# Minibinder design notes: sarcosine oxidase gamma subunit, SAR116 cluster

The target was the gamma subunit of sarcosine oxidase, a bacterial enzyme that breaks down sarcosine, in the version from the SAR116 cluster. The sequence used may be only one domain of it.

Target sequence: MSYQTNIKKQGLSAIFDIKGNISAVSQRLSHLGLPMPTVANTASARDGQHLCWIGEEHWILLAPADQEEQLLDSLAPNDPAHDCRIVHVSDFYSLFTIIGKQADDIMAIASPLDTRPTKFADNAATYTEFFGIRGLVVRRSDGYIIAIERSYTDMITEYFDKVSTGKR

The binder was a helical minibinder of 88 residues.

Starting design: MSEAAEELKELMEKIKREGKLEGLKEIDEEYARKVTASFNAALESLRSGEVSRILARRLLRNLQVKPIDDPDFERAKELLKKVIEEMA

Modelled complex:
């Protein structure tokens, strides 16, 4: 048995780091139609977008790459605003997906995250350890999206290879 | 790769080799970090022989945020625009 078909390094996505007062952030993001998550392990999802709570007054927005230019224009990350800071961070991250029947088994090896559906439901998100590196974990109906800092890509890929072949 | 993409790759190699990305910190450290991240992503793609319109546009946008008084960066912006247009 091999896990290799369940794990893929993803192509490009639009990724924004969002910090600020919830009223200011909600106003800046209002055109997206996404409810603002306010508690740990929650996210909102719409049109392929995931707005993930990752800490107090701190969110990450993941979006399909083909929406990037529209989002850059509408979110205006280079336009400073009081109590709302948005940074386009796509080039600082690598994304992976873990898809399939064995996705939960791989997560149990990689992360202390409790992935039971009652604790981590579809479209939930959290910033937690993944193979010893802090990263974003997003629950999908068929698995997970993992975003980690680009500098750790080779390390994470090596760990994925070890898990996929059953080696430790 | 097109002639423009090859010239862009060689110019970006020159910019990096000459330490000009680190020099951007004198303008603004956050700006330098953003430009460097997009620069390295685009260069990695060019080194692999694969031209990415998305990566080229990201780098171009970042370079345009602040003026850089350096003809190599101005030429890089020109080549980025040409590469993006070729892929339209």
């Amino acid at each position: 048995m091999s896990y290799q078909t369940n794990i893929k390094k993803q192509g490009l996505s639009a990724i924004f780091d969002i910090k600020g007062n919830i009223s200011a952030v909600s106003q800046r993001l209002s055109h997206l139609g996404l409810p603002m998550p306010t508690v740990a392990n929650t996210a909102s999802a719409r049109d392929g977008q995931h707005l993930c709570w990752i800490g107090e007054e701190h969110w990450i927005l993941l979006a399909p790459a083909d929406q990037e230019e529209q989002l850059l224009d509408s979110l205006a990350p280079n336009d400073p605003a009081h109590d709302c800071r948005i940074v386009h961070v796509s080039d600082f991250y690598s994304l992976f997906t873990i898809i399939g029947k064995q996705a939960d088994d791989i997560m149990a090896i990689a992360s202390p995250l409790d992935t039971r559906p009652t604790k981590f439901a579809d479209n939930a998100a959290t910033y937690t350890e993944f193979f010893g590196i802090r990263g974003l974990v997003v629950r999908r109906s068929d698995g997970y999206i993992i975003a980690i800092e680009r500098s750790y890509t080779d390390m994470i890929t090596e760990y994925f290879d070890k898990v996929s072949t059953g080696k430790r | 790769m097109s002639e423009a993409a090859e010239e862009l790759k060689e110019l970006m190699e020159k910019i990096k080799r000459e330490g000009k990305l680190e020099g951007l910190k004198e303008i603004d450290e956050e700006y330098a970090r953003k430009v460097t991240a997009s620069f390295n992503a685009a260069l990695e793609s060019l080194r692999s022989g694969e031209v990415s319109r998305i990566l080229a546009r990201r780098l171009l946008r970042n370079l345009q945020v602040k003026p850089i008084d350096d003809p190599d960066f101005e030429r890089a912006k020109e080549l980025l625009k040409k590469v993006i247009e070729e892929m339209a």

No binder described here was ever made or tested; the structures are computed, and so are the effects on binding.

The starting design met the target mainly through its third and fourth helices. On helix 3, Arg33 and Ala37 packed against the target's Phe92, Ala37 also met Asp91, and Lys34 hydrogen-bonded to the backbone of His88. Further along, Glu44 formed a salt bridge with the target's Arg150. On helix 4, Ile54 and Leu55 sat against the target's Leu12, while Arg57, Arg58 and Arg61 faced its acidic residues Glu68, Glu69, Asp73 and Asp91. Each variant below was built on the best design so far.

1. The first mutation was Arg58→Lys, on helix 4. Arg58 paired with the target's Glu68 and Asp91, packed on Glu68 and His88, and hydrogen-bonded to the backbone of Ser13. Carrying Arg58→Lys, the binder was, in relation to the best design so far, severely impaired in predicted binding, and the mutation was dropped. The model could no longer place the binder with confidence, so no new contacts can be read. Lysine keeps the positive charge but has fewer hydrogen-bonding groups, which may be too few for a residue with this many partners.

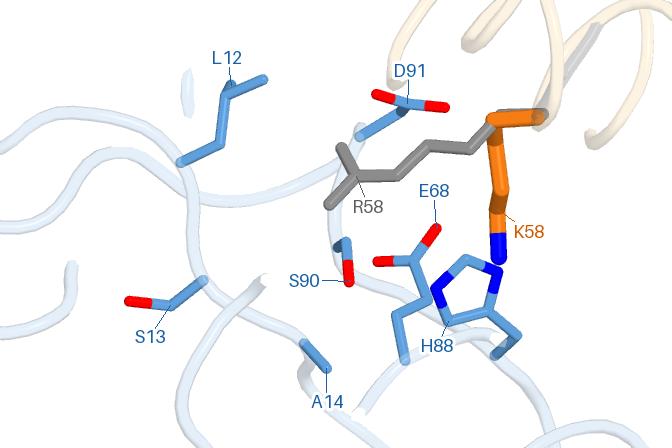
Close-up of Arg58→Lys laid onto the earlier design's pose, with the old side chain gray, the new one orange and the target's Leu12, Ser13, Ala14, Glu68, His88, Ser90 and Asp91 blue. In every panel, a dashed line is a polar contact in that particular model; the text follows the consensus of the predictions, so the two can differ.

2. Next came Leu55→Tyr, also on helix 4, where the leucine packed on the target's Leu12. With Leu55→Tyr in this binder, predicted binding to the target went down, and the leucine was kept. The tyrosine still packed on Leu12, so the contacts do not explain the loss. Its greater bulk may have been hard to accommodate.

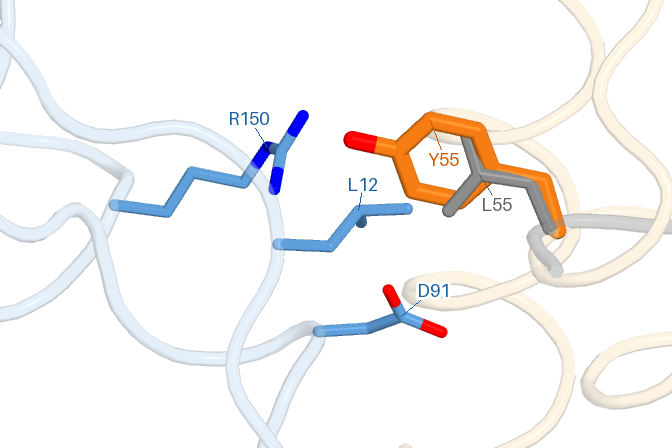
Close-up of Leu55→Tyr with the target's Leu12, Asp91 and Arg150.

3. Lys34→Phe changed the helix 3 residue that hydrogen-bonded to the backbone of the target's His88. The Lys34→Phe variant — keeper; predicted to bind the target better. It became the best design so far. The phenylalanine packed on the target's Val87 and Phe92, and Ile54 of the binder picked up a contact with Ala65. An aromatic, nonpolar side chain probably suited these nonpolar neighbors better than a charged one.

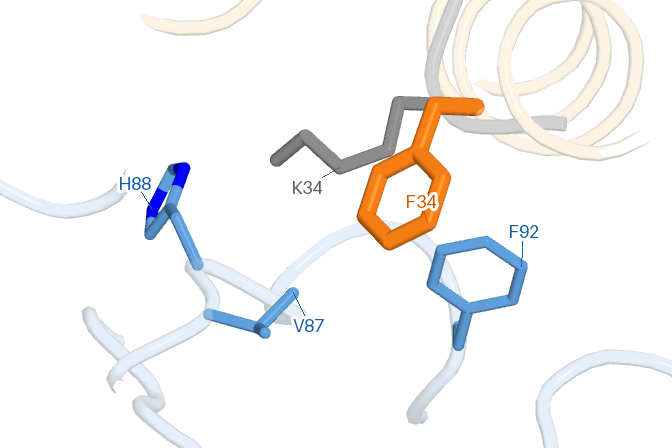
Close-up of Lys34→Phe with the target's Val87, His88 and Phe92.

4. Ile54→Glu put an acid on helix 4 where the isoleucine packed on the target's Leu12 and Ala65. Here's the takeaway for Ile54→Glu: predicted binding deteriorated sharply, and the isoleucine stayed. The model gave no trustworthy placement for this variant, so its contacts are unknown. A negative charge was likely a poor substitute for a nonpolar side chain beside Leu12 and Ala65.

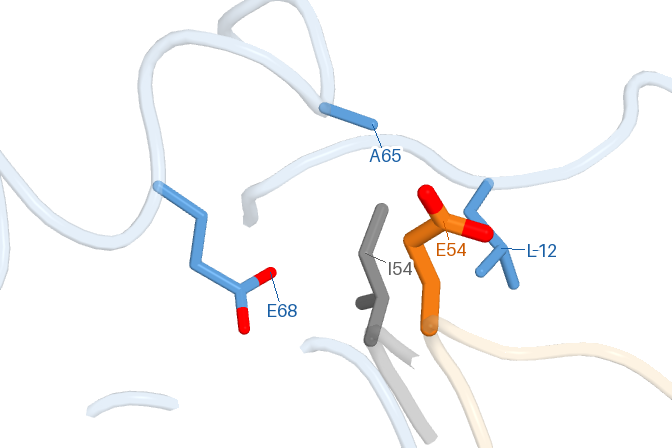
Close-up of Ile54→Glu with the target's Leu12, Ala65 and Glu68.

5. Arg57→Val removed a helix 4 arginine that packed on the target's Glu69 and formed a salt bridge with it. Our model suggested that Arg57→Val hindered recognition of the target, and the mutation was not carried forward. The valine had no lasting contact with the target. The binder's Arg53 formed a new salt bridge with Glu69, but Arg61 lost its own. Valine, being uncharged, cannot pair with an acid, and the neighboring arginine apparently did not make up for that.

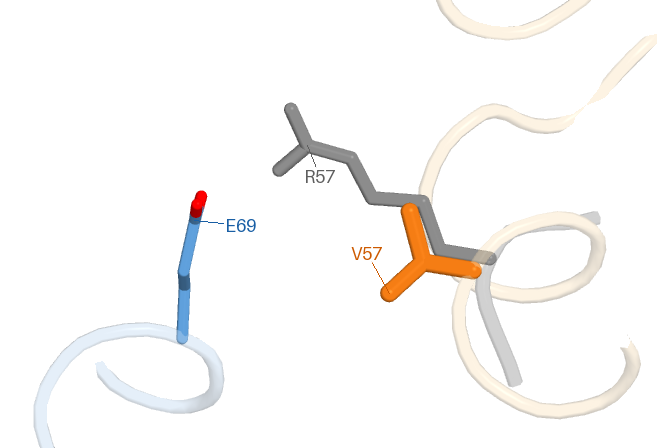
Close-up of Arg57→Val with the target's Glu69.

6. Ala41→Asp lay on helix 3, where the alanine came only lightly against the target's Asp91 and Arg150. Carrying Ala41→Asp, the binder was, in relation to the best design so far, badly impaired in predicted binding, and it was set aside. Again the model could not settle on a placement. The new acid may have been repelled by Asp91, although Arg150 nearby could in principle have favored it.

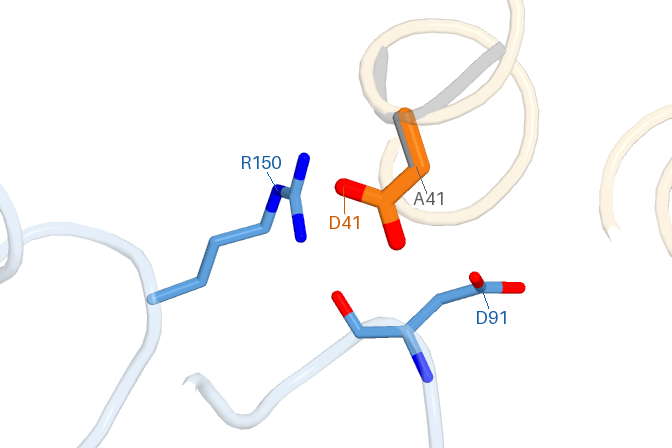
Close-up of Ala41→Asp laid onto the earlier design's pose, with the target's Asp91 and Arg150.

7. Ala37→Lys exchanged a small helix 3 residue that packed on the target's Asp91 and Phe92 for a long, positively charged one. With Ala37→Lys in this binder, predicted binding to the target went down by a wide margin, and the alanine was retained. The lysine packed on the same two residues, so the contacts alone do not account for the drop. One possibility is that the longer side chain was too large for this spot, even with an acid next to it.

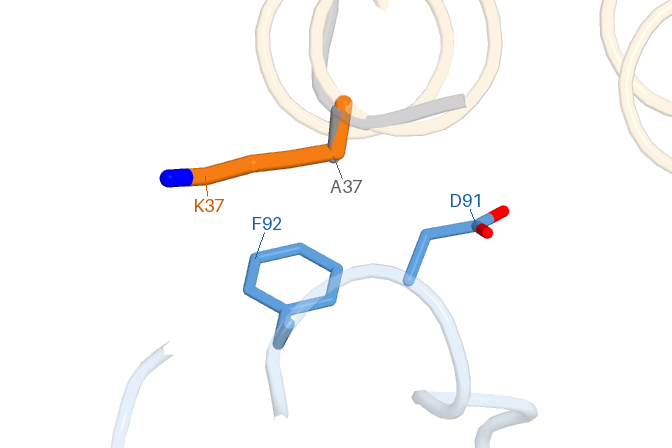
Close-up of Ala37→Lys with the target's Asp91 and Phe92.

8. Ser52→Ile was a loop mutation; the serine made only slight contact with the target's Leu12. The Ser52→Ile variant — drop; predicted to bind the target worse. The isoleucine touched Leu12 just as lightly. Extra nonpolar surface therefore brought no visible new packing, and the contacts leave the loss unexplained.

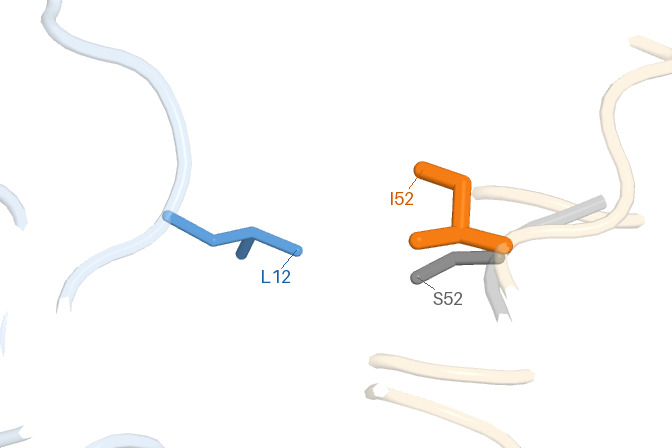
Close-up of Ser52→Ile with the target's Leu12.

9. Ala56→Leu enlarged a helix 4 residue that had no steady contact with the target. Here's the takeaway for Ala56→Leu: predicted binding improved greatly, and the variant became the best design so far. Leu56 did not touch the target steadily either, but the whole binder shifted. Asp28 now formed a salt bridge with the target's Arg85, and Glu30 formed one with Lys19, though Glu30 also came near the like-charged Asp17. In exchange, the Glu44 salt bridge with Arg150 and the packing of Ile54 on Leu12 and Ala65 were lost. The gain probably came from the new arrangement, but the contacts do not show how the leucine brought it about.

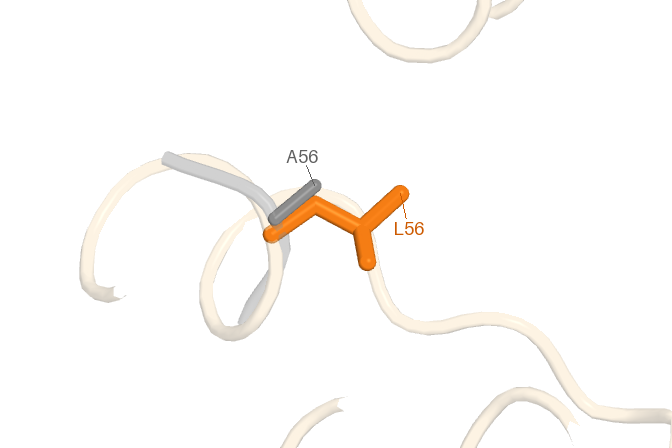
Close-up of Ala56→Leu, with the old binder laid onto the new pose and no target residue close enough to be drawn.

10. Asn62→Leu replaced a helix 4 residue that packed on the target's Val87 and His88 and hydrogen-bonded to the backbone of His88. Our model suggested that Asn62→Leu strongly hindered recognition of the target, so the asparagine remained. The leucine made no steady contact, and the binder shifted. Asp28 and Glu30 lost their salt bridges with Arg85 and Lys19, while Ile54 and Leu55 packed on Leu12 and Ser38 hydrogen-bonded to Asp91. A leucine side chain cannot form the hydrogen bond that asparagine made, which may have helped undo the arrangement.

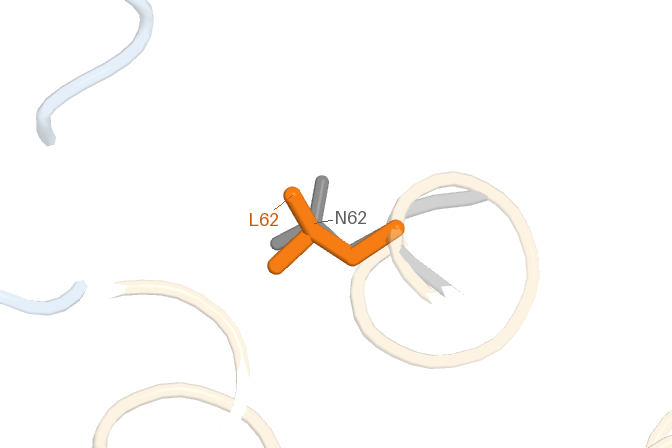
Close-up of Asn62→Leu, with the old binder laid onto the new pose and no target residue close enough to be drawn.

11. Ser38→Ala took a hydroxyl away from helix 3, at a position that only grazed the target's Asp91. Carrying Ser38→Ala, the binder was, in relation to the best design so far, greatly impaired in predicted binding, and the serine was kept. The alanine grazed Asp91 as before, yet the binder moved: the Asp28 and Glu30 salt bridges disappeared, Glu44 paired with Arg150, and Ile54 and Leu55 packed on Leu12. The loss of a polar group may matter, but the local contacts do not show why the effect was so large.

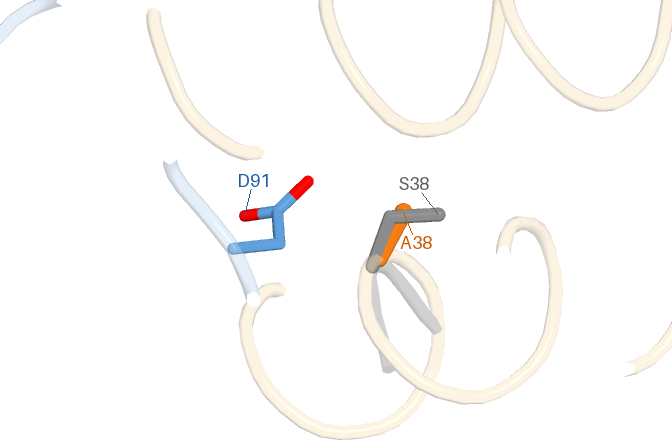
Close-up of Ser38→Ala, with the old binder laid onto the new pose and the target's Asp91.

12. Leu55→Ala returned to a helix 4 position tried earlier. In the current pose, Leu55 made only light contact with the target's Asp91. With Leu55→Ala in this binder, predicted binding to the target went down steeply, and the mutation was rejected. The alanine lightly touched Leu12 instead. The pose shifted, giving up the Asp28 and Glu30 salt bridges while Glu44 paired with Arg150 and Ile54 packed on Leu12 and Ala65. Alanine was perhaps too small to hold the preferred arrangement.

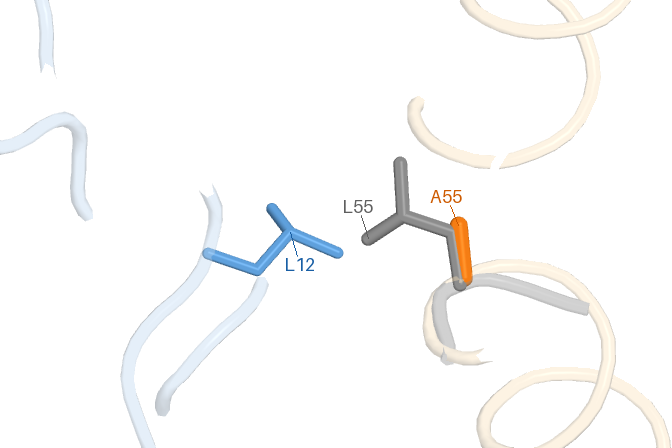
Close-up of Leu55→Ala, with the old binder laid onto the new pose and the target's Leu12.

13. Tyr31→Trp swapped one aromatic residue for a larger one on helix 3, where the tyrosine lightly touched the target's Arg85 and Val87. The Tyr31→Trp variant — drop; predicted to bind the target far worse. The tryptophan kept no steady contact, and the pose shifted. The salt bridges of Asp28 and Glu30 were gone, Glu44 paired with Arg150, and Ile54 and Leu55 packed on Leu12. The larger ring system may not have fitted here.

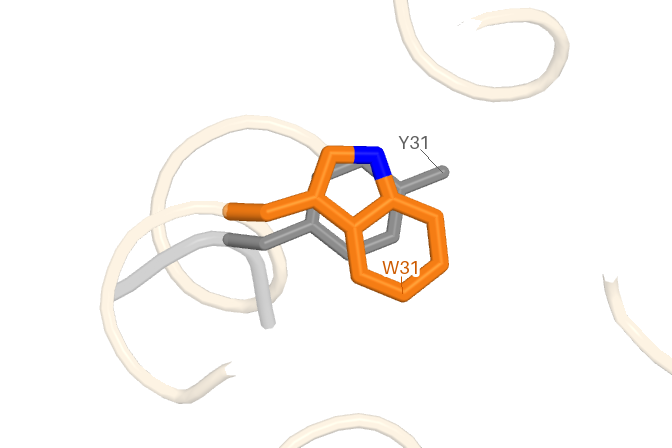
Close-up of Tyr31→Trp, with the old binder laid onto the new pose and no target residue close enough to be drawn.

14. Leu55→Ile tested a side chain of the same size and polarity at position 55, where the leucine still lightly touched the target's Asp91. Here's the takeaway for Leu55→Ile: predicted binding held about steady, and the leucine design was carried on. The isoleucine made no steady contact with the target. The similar bulk and nonpolar character of the two residues probably explain the small difference.

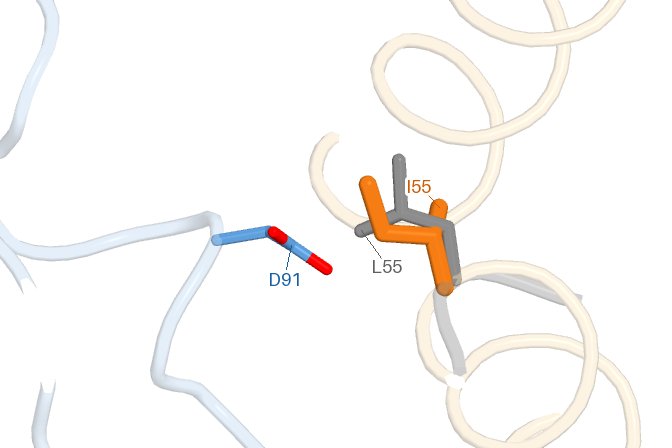
Close-up of Leu55→Ile with the target's Asp91.

15. Asp28→Trp altered the loop residue that formed a salt bridge with the target's Arg85. Our model suggested that Asp28→Trp markedly hindered recognition of the target, and the aspartate was kept. The tryptophan had no steady contact. Arg61 gained a salt bridge with Asp73 but lost its hydrogen bond to the backbone of Leu75. Two like-charge approaches also eased, Glu30 to Asp17 and Arg61 to Arg28, without rescuing the variant. An uncharged tryptophan cannot replace the salt bridge with Arg85, a likely part of the loss.

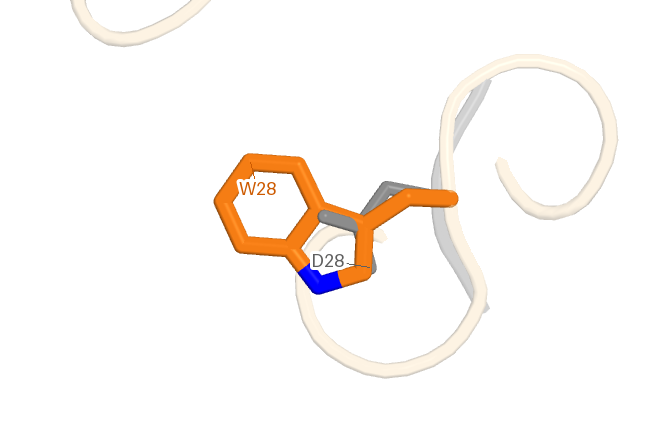
Close-up of Asp28→Trp, with the old binder laid onto the new pose and no target residue close enough to be drawn.

The overall best design carried Lys34→Phe + Ala56→Leu and was predicted to bind far better than the starting design.

Final design: MSEAAEELKELMEKIKREGKLEGLKEIDEEYARFVTASFNAALESLRSGEVSRILLRRLLRNLQVKPIDDPDFERAKELLKKVIEEMA

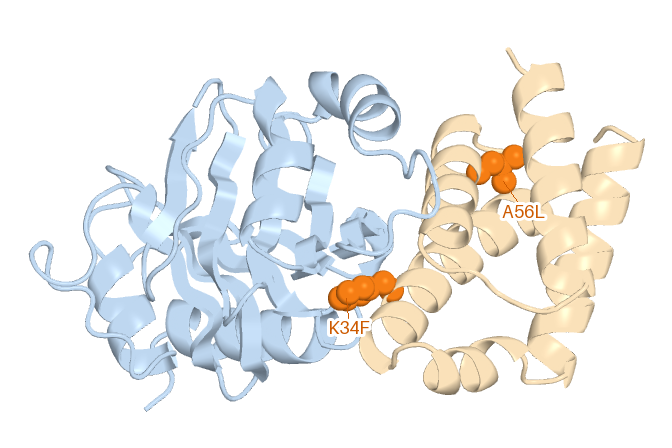
The whole final complex, with the target pale blue, the binder pale orange and the side chains that differ from the start, Phe34 and Leu56, as orange spheres.

What this target wants from a binder, as far as the predictions go, is a nonpolar center with matched charges around it. They favor an aromatic residue at position 34, where Phe34 packs on the target's Val87 and Phe92, with small Ala37 and Ala41 beside it. Lysine at 37 and aspartate at 41 were both predicted to be costly.

On helix 4, the predictions favor arginines facing the target's acidic patch of Glu68, Glu69, Asp73 and Asp91. Arg57 and Arg58 are supported by variants; lysine did not stand in for arginine at 58. Arg61 also lies in this region but was never varied. At the other edge, an acid at 28 suits Arg85. Glu30 appears to play a similar role with Lys19 and Arg85, though it too was untested. Asn62 is best left polar, able to hydrogen-bond to the backbone of His88.

Some positions seem to matter beyond their own contacts. Leucine at 56 was favored without touching the target, and position 55 tolerated leucine or isoleucine but not alanine or, in the earlier pose, tyrosine. Ser38 and Tyr31 are also best kept. An acid at 54 and isoleucine at 52 were unfavorable, but both were tried only before the binder shifted, so those two lessons are less certain for the final pose.